Side-chain preferences of a nanobody against the UPF0225 protein MARSALSMR5_03943

The target was the UPF0225 protein MARSALSMR5_03943, modelled with this sequence: MAPEITPDDCPCGSRQPYSTCCEPCHQGKPASSPEALMRSRYSAFVLNLTDYLKATWHTSTRPQDLDLTEAPKWVSLQVLSSDEGEHEGTVHFRALYRAGGGWGYLEENSRFVRDDERWYYVSGDTREGTLKPGRNESCPCGSGRKYKACCL

The starting binder was a nanobody (VHH) of 124 residues: QWQLVESGGGLVQAGGSLRLSCTASGRDISIYTMGWYRQTAGNEREWVAYITLAGLTNYADSVKGRFTISRDNAKNTVYLQMNSLKPEDTAVYYCAAGEGILRKLTDADEVDSWGQGTPVTVSS

The site comprised a partly extended stretch of the target from Arg62 to Pro72, a hydrophobic surface including Phe45, Trp74, Tyr97 and Leu106, and a strand bearing Glu128. The nanobody's CDR2 paired with the extended stretch through backbone hydrogen bonds, while CDR3 lay against the hydrophobic surface and Glu128. Residues are numbered sequentially along each chain, not by an antibody scheme. All structures and effects described here were computed, and none was measured experimentally. Each trial was compared with the reference, the best design up to that point.

The first mutation, Leu53Pro in CDR2, scored far above the starting design. Leucine had rested against target Pro72, whereas proline only grazed target Glu70, Ala71 and Pro72, and binder Ile101 lost its packing on target Glu128. No added contact explained the gain, but the compact ring may have relieved crowding beside the target loop. Pro53 was carried forward.

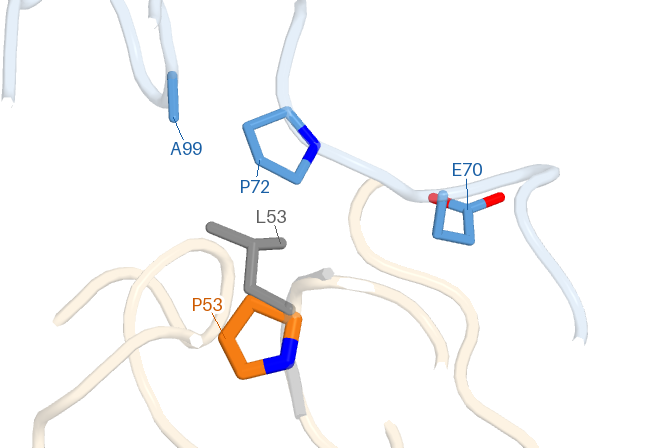
Leu53Pro beside target Glu70, Pro72 and Ala99, with the old side chain in gray, the new one in orange and target residues in blue. Only one of the repeated predictions is pictured each time, with dashes for its possible hydrogen bonds; only those that persist from model to model count as bonds in the text.

Tyr59Thr, at the end of CDR2, left predicted affinity about the same. The backbone hydrogen bond to target Gln64 persisted, and threonine traded the ring's packing on that residue for a side-chain hydrogen bond. Binder Ser30 also gained a hydrogen bond to the backbone of target Gly100, without net benefit. Tyr59 was retained.

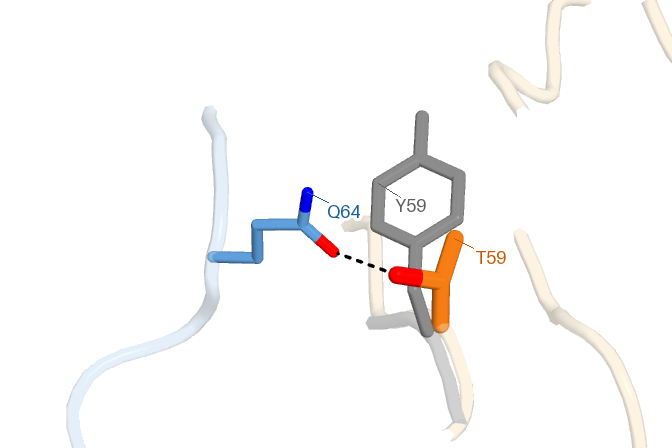
Tyr59Thr beside target Gln64.

With Ala54Val in CDR2, predicted affinity rose. Alanine had only brushed target Phe45, Leu68, Ala71 and Pro72, but valine reached far enough to pack against the Phe45 ring, probably filling this nonpolar recess better. The bond from binder Ser30 to target Gly100 appeared here too. Val54 joined Pro53 in the reference.

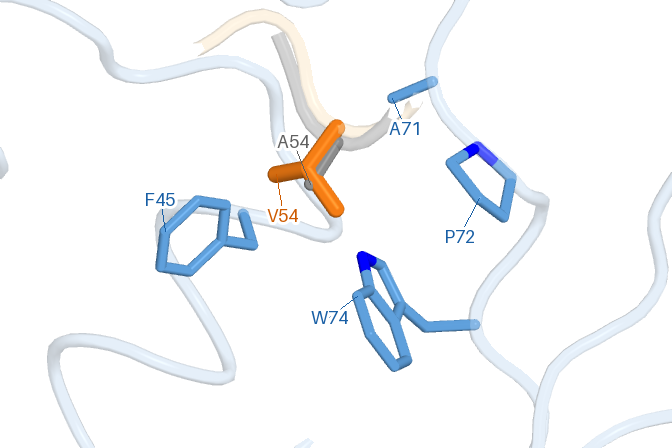
Ala54Val among target Phe45, Ala71, Pro72 and Trp74.

Tyr59Met scored level with the reference and was not kept. Methionine preserved the backbone hydrogen bond to target Gln64 while giving up the packing, which suggested that the tyrosine ring contributed little.

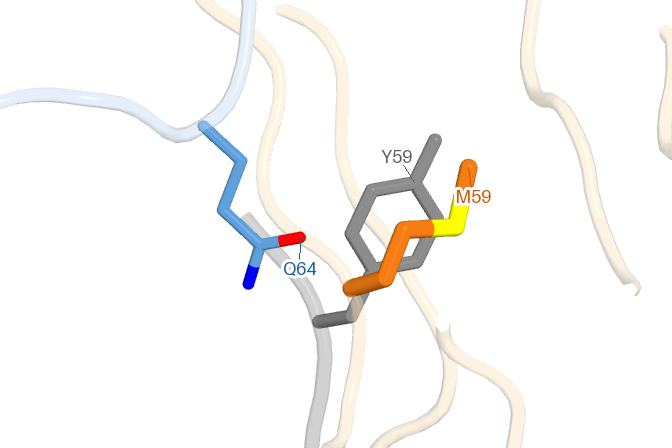
Tyr59Met next to target Gln64.

The CDR2 mutation Thr57Ile raised predicted affinity sharply. Both residues made backbone-to-backbone hydrogen bonds with target Gln64 and Asp65. Isoleucine lost threonine's additional bond to the Asp65 backbone and packed against that residue instead. A larger β-branched side chain plausibly covered the paired strands better while still favoring an extended backbone. Ile57 entered the reference.

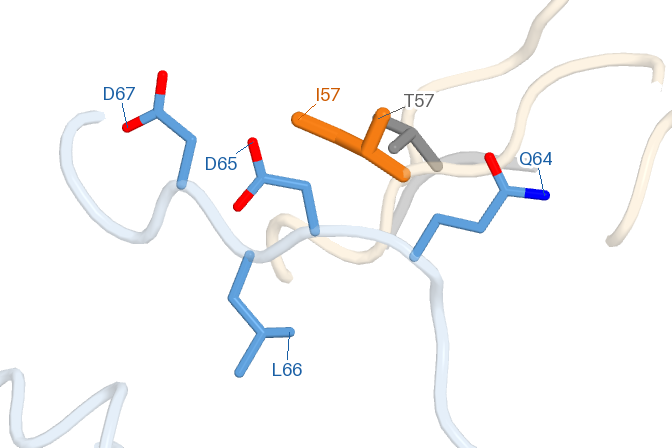
Thr57Ile along target Gln64, Asp65, Leu66 and Asp67.

In CDR1, Asp28Gln made no appreciable difference. Aspartate had only skimmed target Gly100, and glutamine found no lasting partner, as might be expected at the rim of an interface. The bond from binder Ser30 to target Gly100 disappeared at no evident cost. The reference kept Asp28.

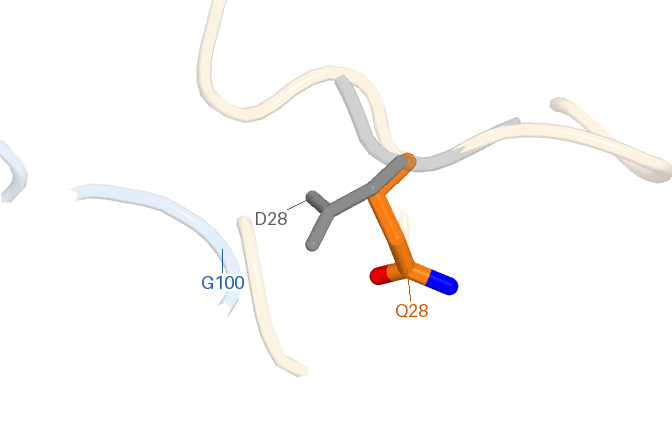
Asp28Gln near target Gly100.

Gly55Leu, in CDR2, scored far below the reference and was discarded. Glycine had paired its backbone with that of target Asp67, but the leucine variant could not be placed reliably on the target, so its contacts were unknown. The pairing may require either the close approach or the unusual backbone angles that glycine allows.

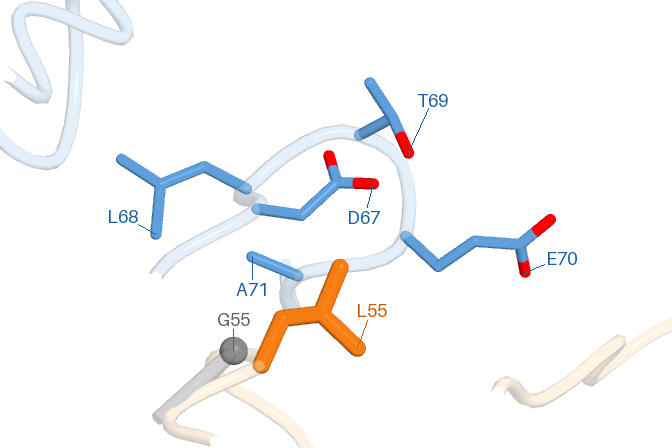
Gly55Leu with target residues Asp67 to Ala71.

Predicted affinity fell with the reversion Pro53Leu. Leucine regained its packing on target Pro72 in place of proline's light contact with the loop. As in the first trial, more contact went with the poorer design, consistent with leucine being too bulky here. Pro53 stayed.

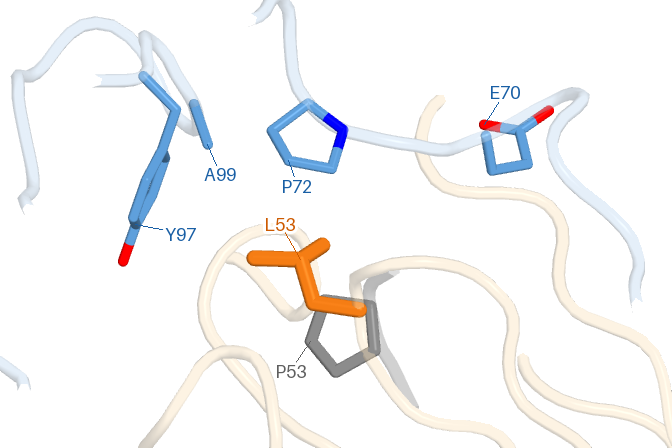
Pro53Leu beside target Glu70, Pro72, Tyr97 and Ala99.

Ile31Trp in CDR1 scored about the same as the reference. Isoleucine had scarcely reached target Ala99, whereas the indole spread across target Tyr97, Ala99, Gly102, Gly104 and Thr130. Meanwhile, binder Ser30 lost its bond to target Gly100, and binder Ile101 its packing on target Glu128. The contacts did not make clear why so broad a patch brought no gain, and the mutation was not adopted.

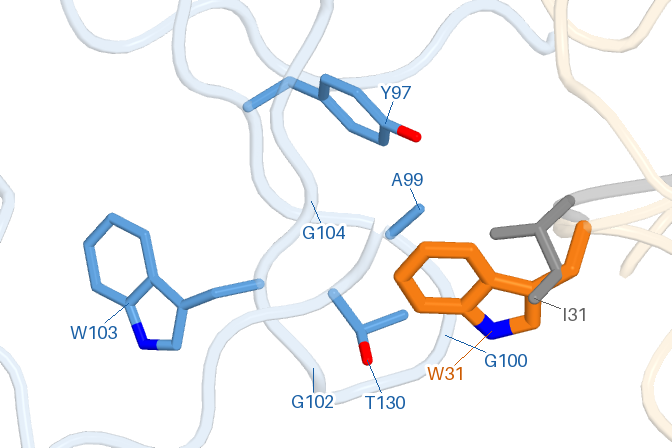
Ile31Trp with target residues including Tyr97, Ala99, Gly102, Gly104 and Thr130.

Ile57Asp caused a steep fall in predicted affinity. It set a negative charge beside target Asp65, and both the packing there and the backbone pairing with target Gln64 and Asp65 were lost. Binder Asn58 and Tyr59 also let go of target Gln64, and new packing of binder Ile101 on target Pro72 did not compensate. Charge repulsion and aspartate's low strand propensity probably loosened this end of CDR2. Ile57 was retained.

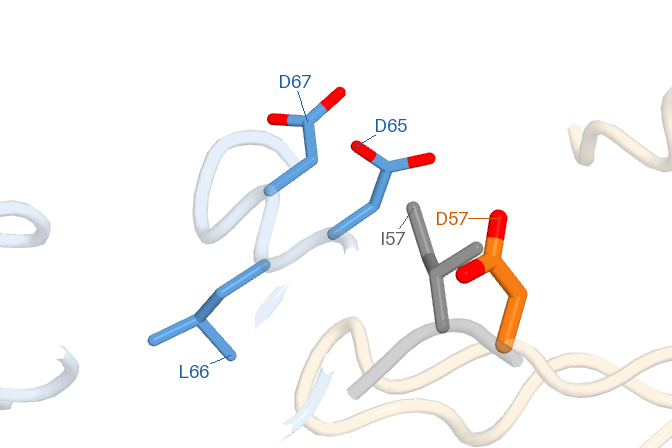
Ile57Asp alongside target Asp65, Leu66 and Asp67.

At the adjacent position, Asn58Phe left predicted affinity essentially unchanged. A hydrogen bond to the backbone of target Gln64 gave way to ring packing on target Pro63. Elsewhere, framework Asn73 gained a hydrogen bond to target Glu70, while binder Ile101 lost packing on target Leu106 and Glu128. These exchanges appeared to balance, and Asn58 remained.

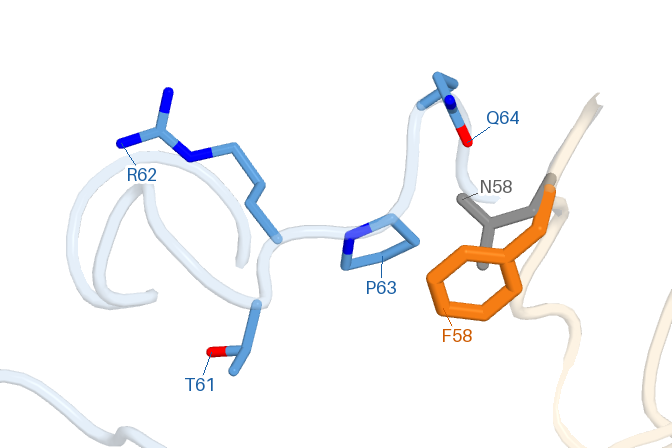
Asn58Phe near target Thr61, Arg62, Pro63 and Gln64.

The CDR3 mutation Leu102Val scored on a par with the reference and was set aside. Valine kept the packing on target Leu106 and the backbone hydrogen bond to target Glu128, and it also met target Thr126. Several other contacts shifted, with binder Val54, for example, packing on target Pro72 instead of Phe45. Either aliphatic side chain seemed adequate at position 102.

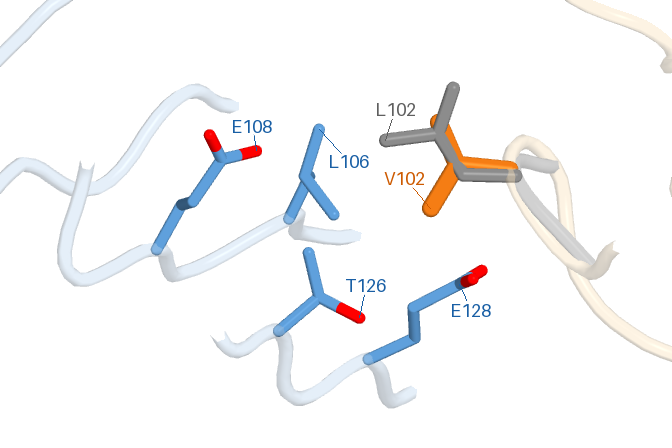
Leu102Val among target Leu106, Glu108, Thr126 and Glu128.

Val54Glu scored far below the reference. Valine's packing on target Phe45 was replaced by glancing contacts with mostly nonpolar residues, and binder Ile101 came away from target Trp74 and Tyr97. The likely cause was the cost of placing a carboxylate in hydrophobic surroundings, which a new salt bridge between binder Arg103 and target Glu108 did not repay. Val54 was kept.

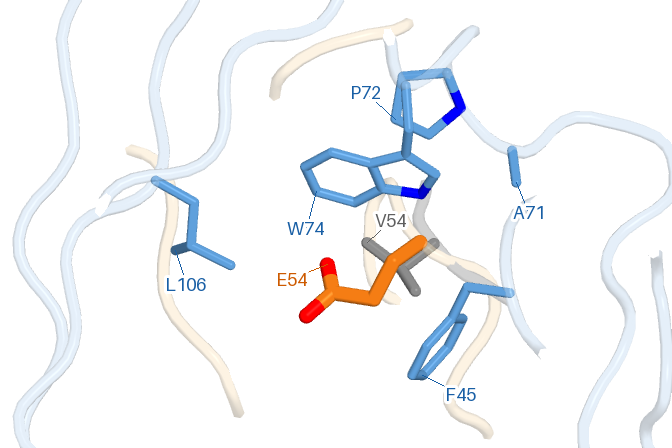
Val54Glu among target Phe45, Ala71, Pro72, Trp74 and Leu106.

Predicted affinity held steady with Tyr59Leu, and the reference stood. Like threonine and methionine, leucine lost the packing on target Gln64 but kept the backbone hydrogen bond, an interaction that needs no particular side chain.

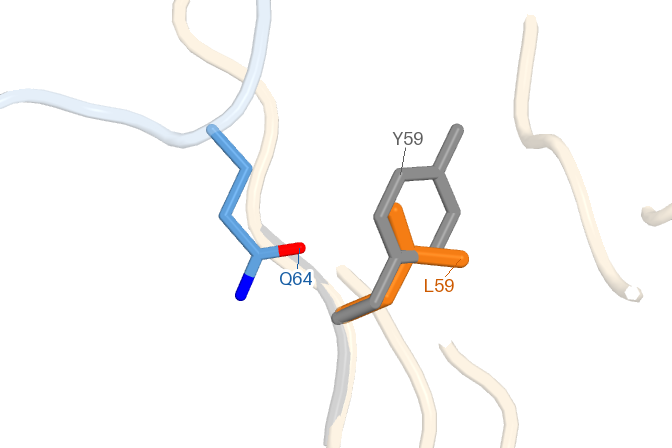
Tyr59Leu beside target Gln64.

Gly55Glu lowered predicted affinity greatly and was rejected. Where glycine had bonded to the backbone of target Asp67, glutamate yielded no dependable model of the complex. Repulsion from Asp67 was possible, but the similar result with uncharged leucine pointed to the loss of glycine itself.

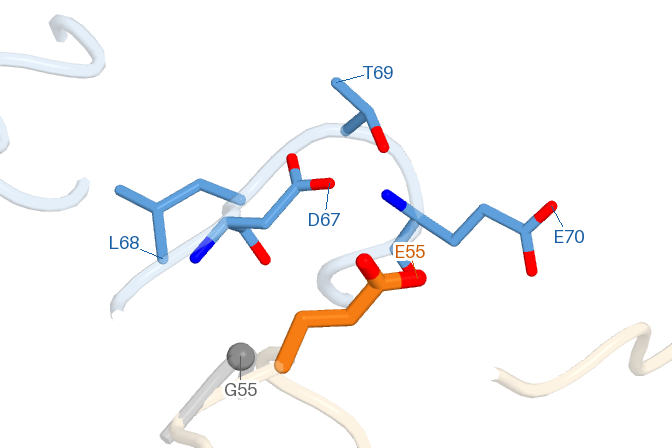
Gly55Glu with target Asp67, Leu68, Thr69 and Glu70.

Gly55Phe scored far below the reference as well. Its position on the target was uncertain, so the fate of the backbone bond to target Asp67 could not be read. Aliphatic, acidic and aromatic replacements had fared alike, suggesting a constraint of space or backbone geometry, although no small side chain was tested. Gly55 remained.

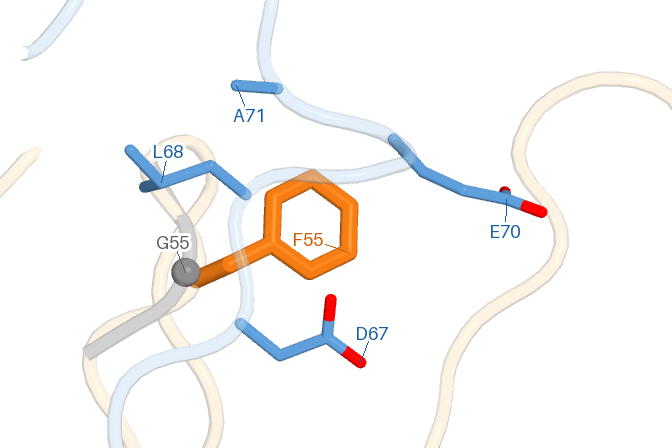
Gly55Phe with target Asp67, Leu68, Glu70 and Ala71.

Pro53Gly scored level with the reference, which kept its proline. Glycine made the same faint contacts with target Glu70, Ala71 and Pro72, though binder Ile101 lost packing on target Leu106 and Glu128. Because flexible glycine matched rigid proline, the advantage over leucine probably came from reduced bulk and not from stiffening the loop.

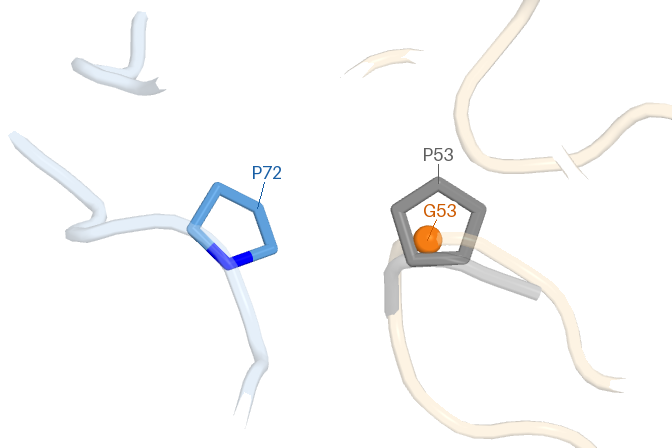
Pro53Gly beside target Pro72.

The best design overall combined Leu53Pro, Ala54Val and Thr57Ile. It scored far above the starting design, and its interface was predicted with confidence. Its sequence was: QWQLVESGGGLVQAGGSLRLSCTASGRDISIYTMGWYRQTAGNEREWVAYITPVGLINYADSVKGRFTISRDNAKNTVYLQMNSLKPEDTAVYYCAAGEGILRKLTDADEVDSWGQGTPVTVSS

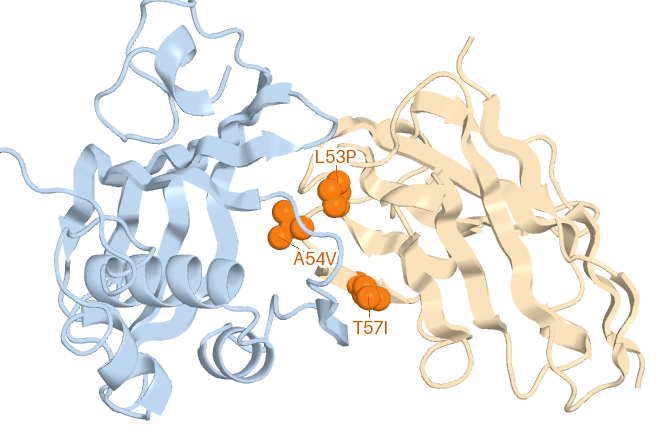
The whole final complex, with the target in pale blue, the binder in pale orange and the side chains of Pro53, Val54 and Ile57 as orange spheres.

Taken together, the predictions favored a binder whose CDR2 paired closely with the target backbone at Gln64, Asp65 and Asp67. The preferred residues were a compact one at position 53 (proline or glycine), a modest hydrophobic one at 54 (valine, against target Phe45), glycine at 55, and a nonpolar β-branched one at 57 (isoleucine). The modelled interface also rested on positions that were never varied: binder Leu56 against target Trp57, Pro63 and Leu66, binder Ile101 against target Trp74, Tyr97 and Leu106, and framework Arg71 and Asn73 against target Glu70. Binder positions 28, 31, 58, 59 and 102 tolerated the replacements tried but gained nothing from them, even where contact increased. The predictions argued against leucine's bulk at 53, large side chains at 55, and negative charge at either 54, which faced a hydrophobic recess, or 57, which faced target Asp65.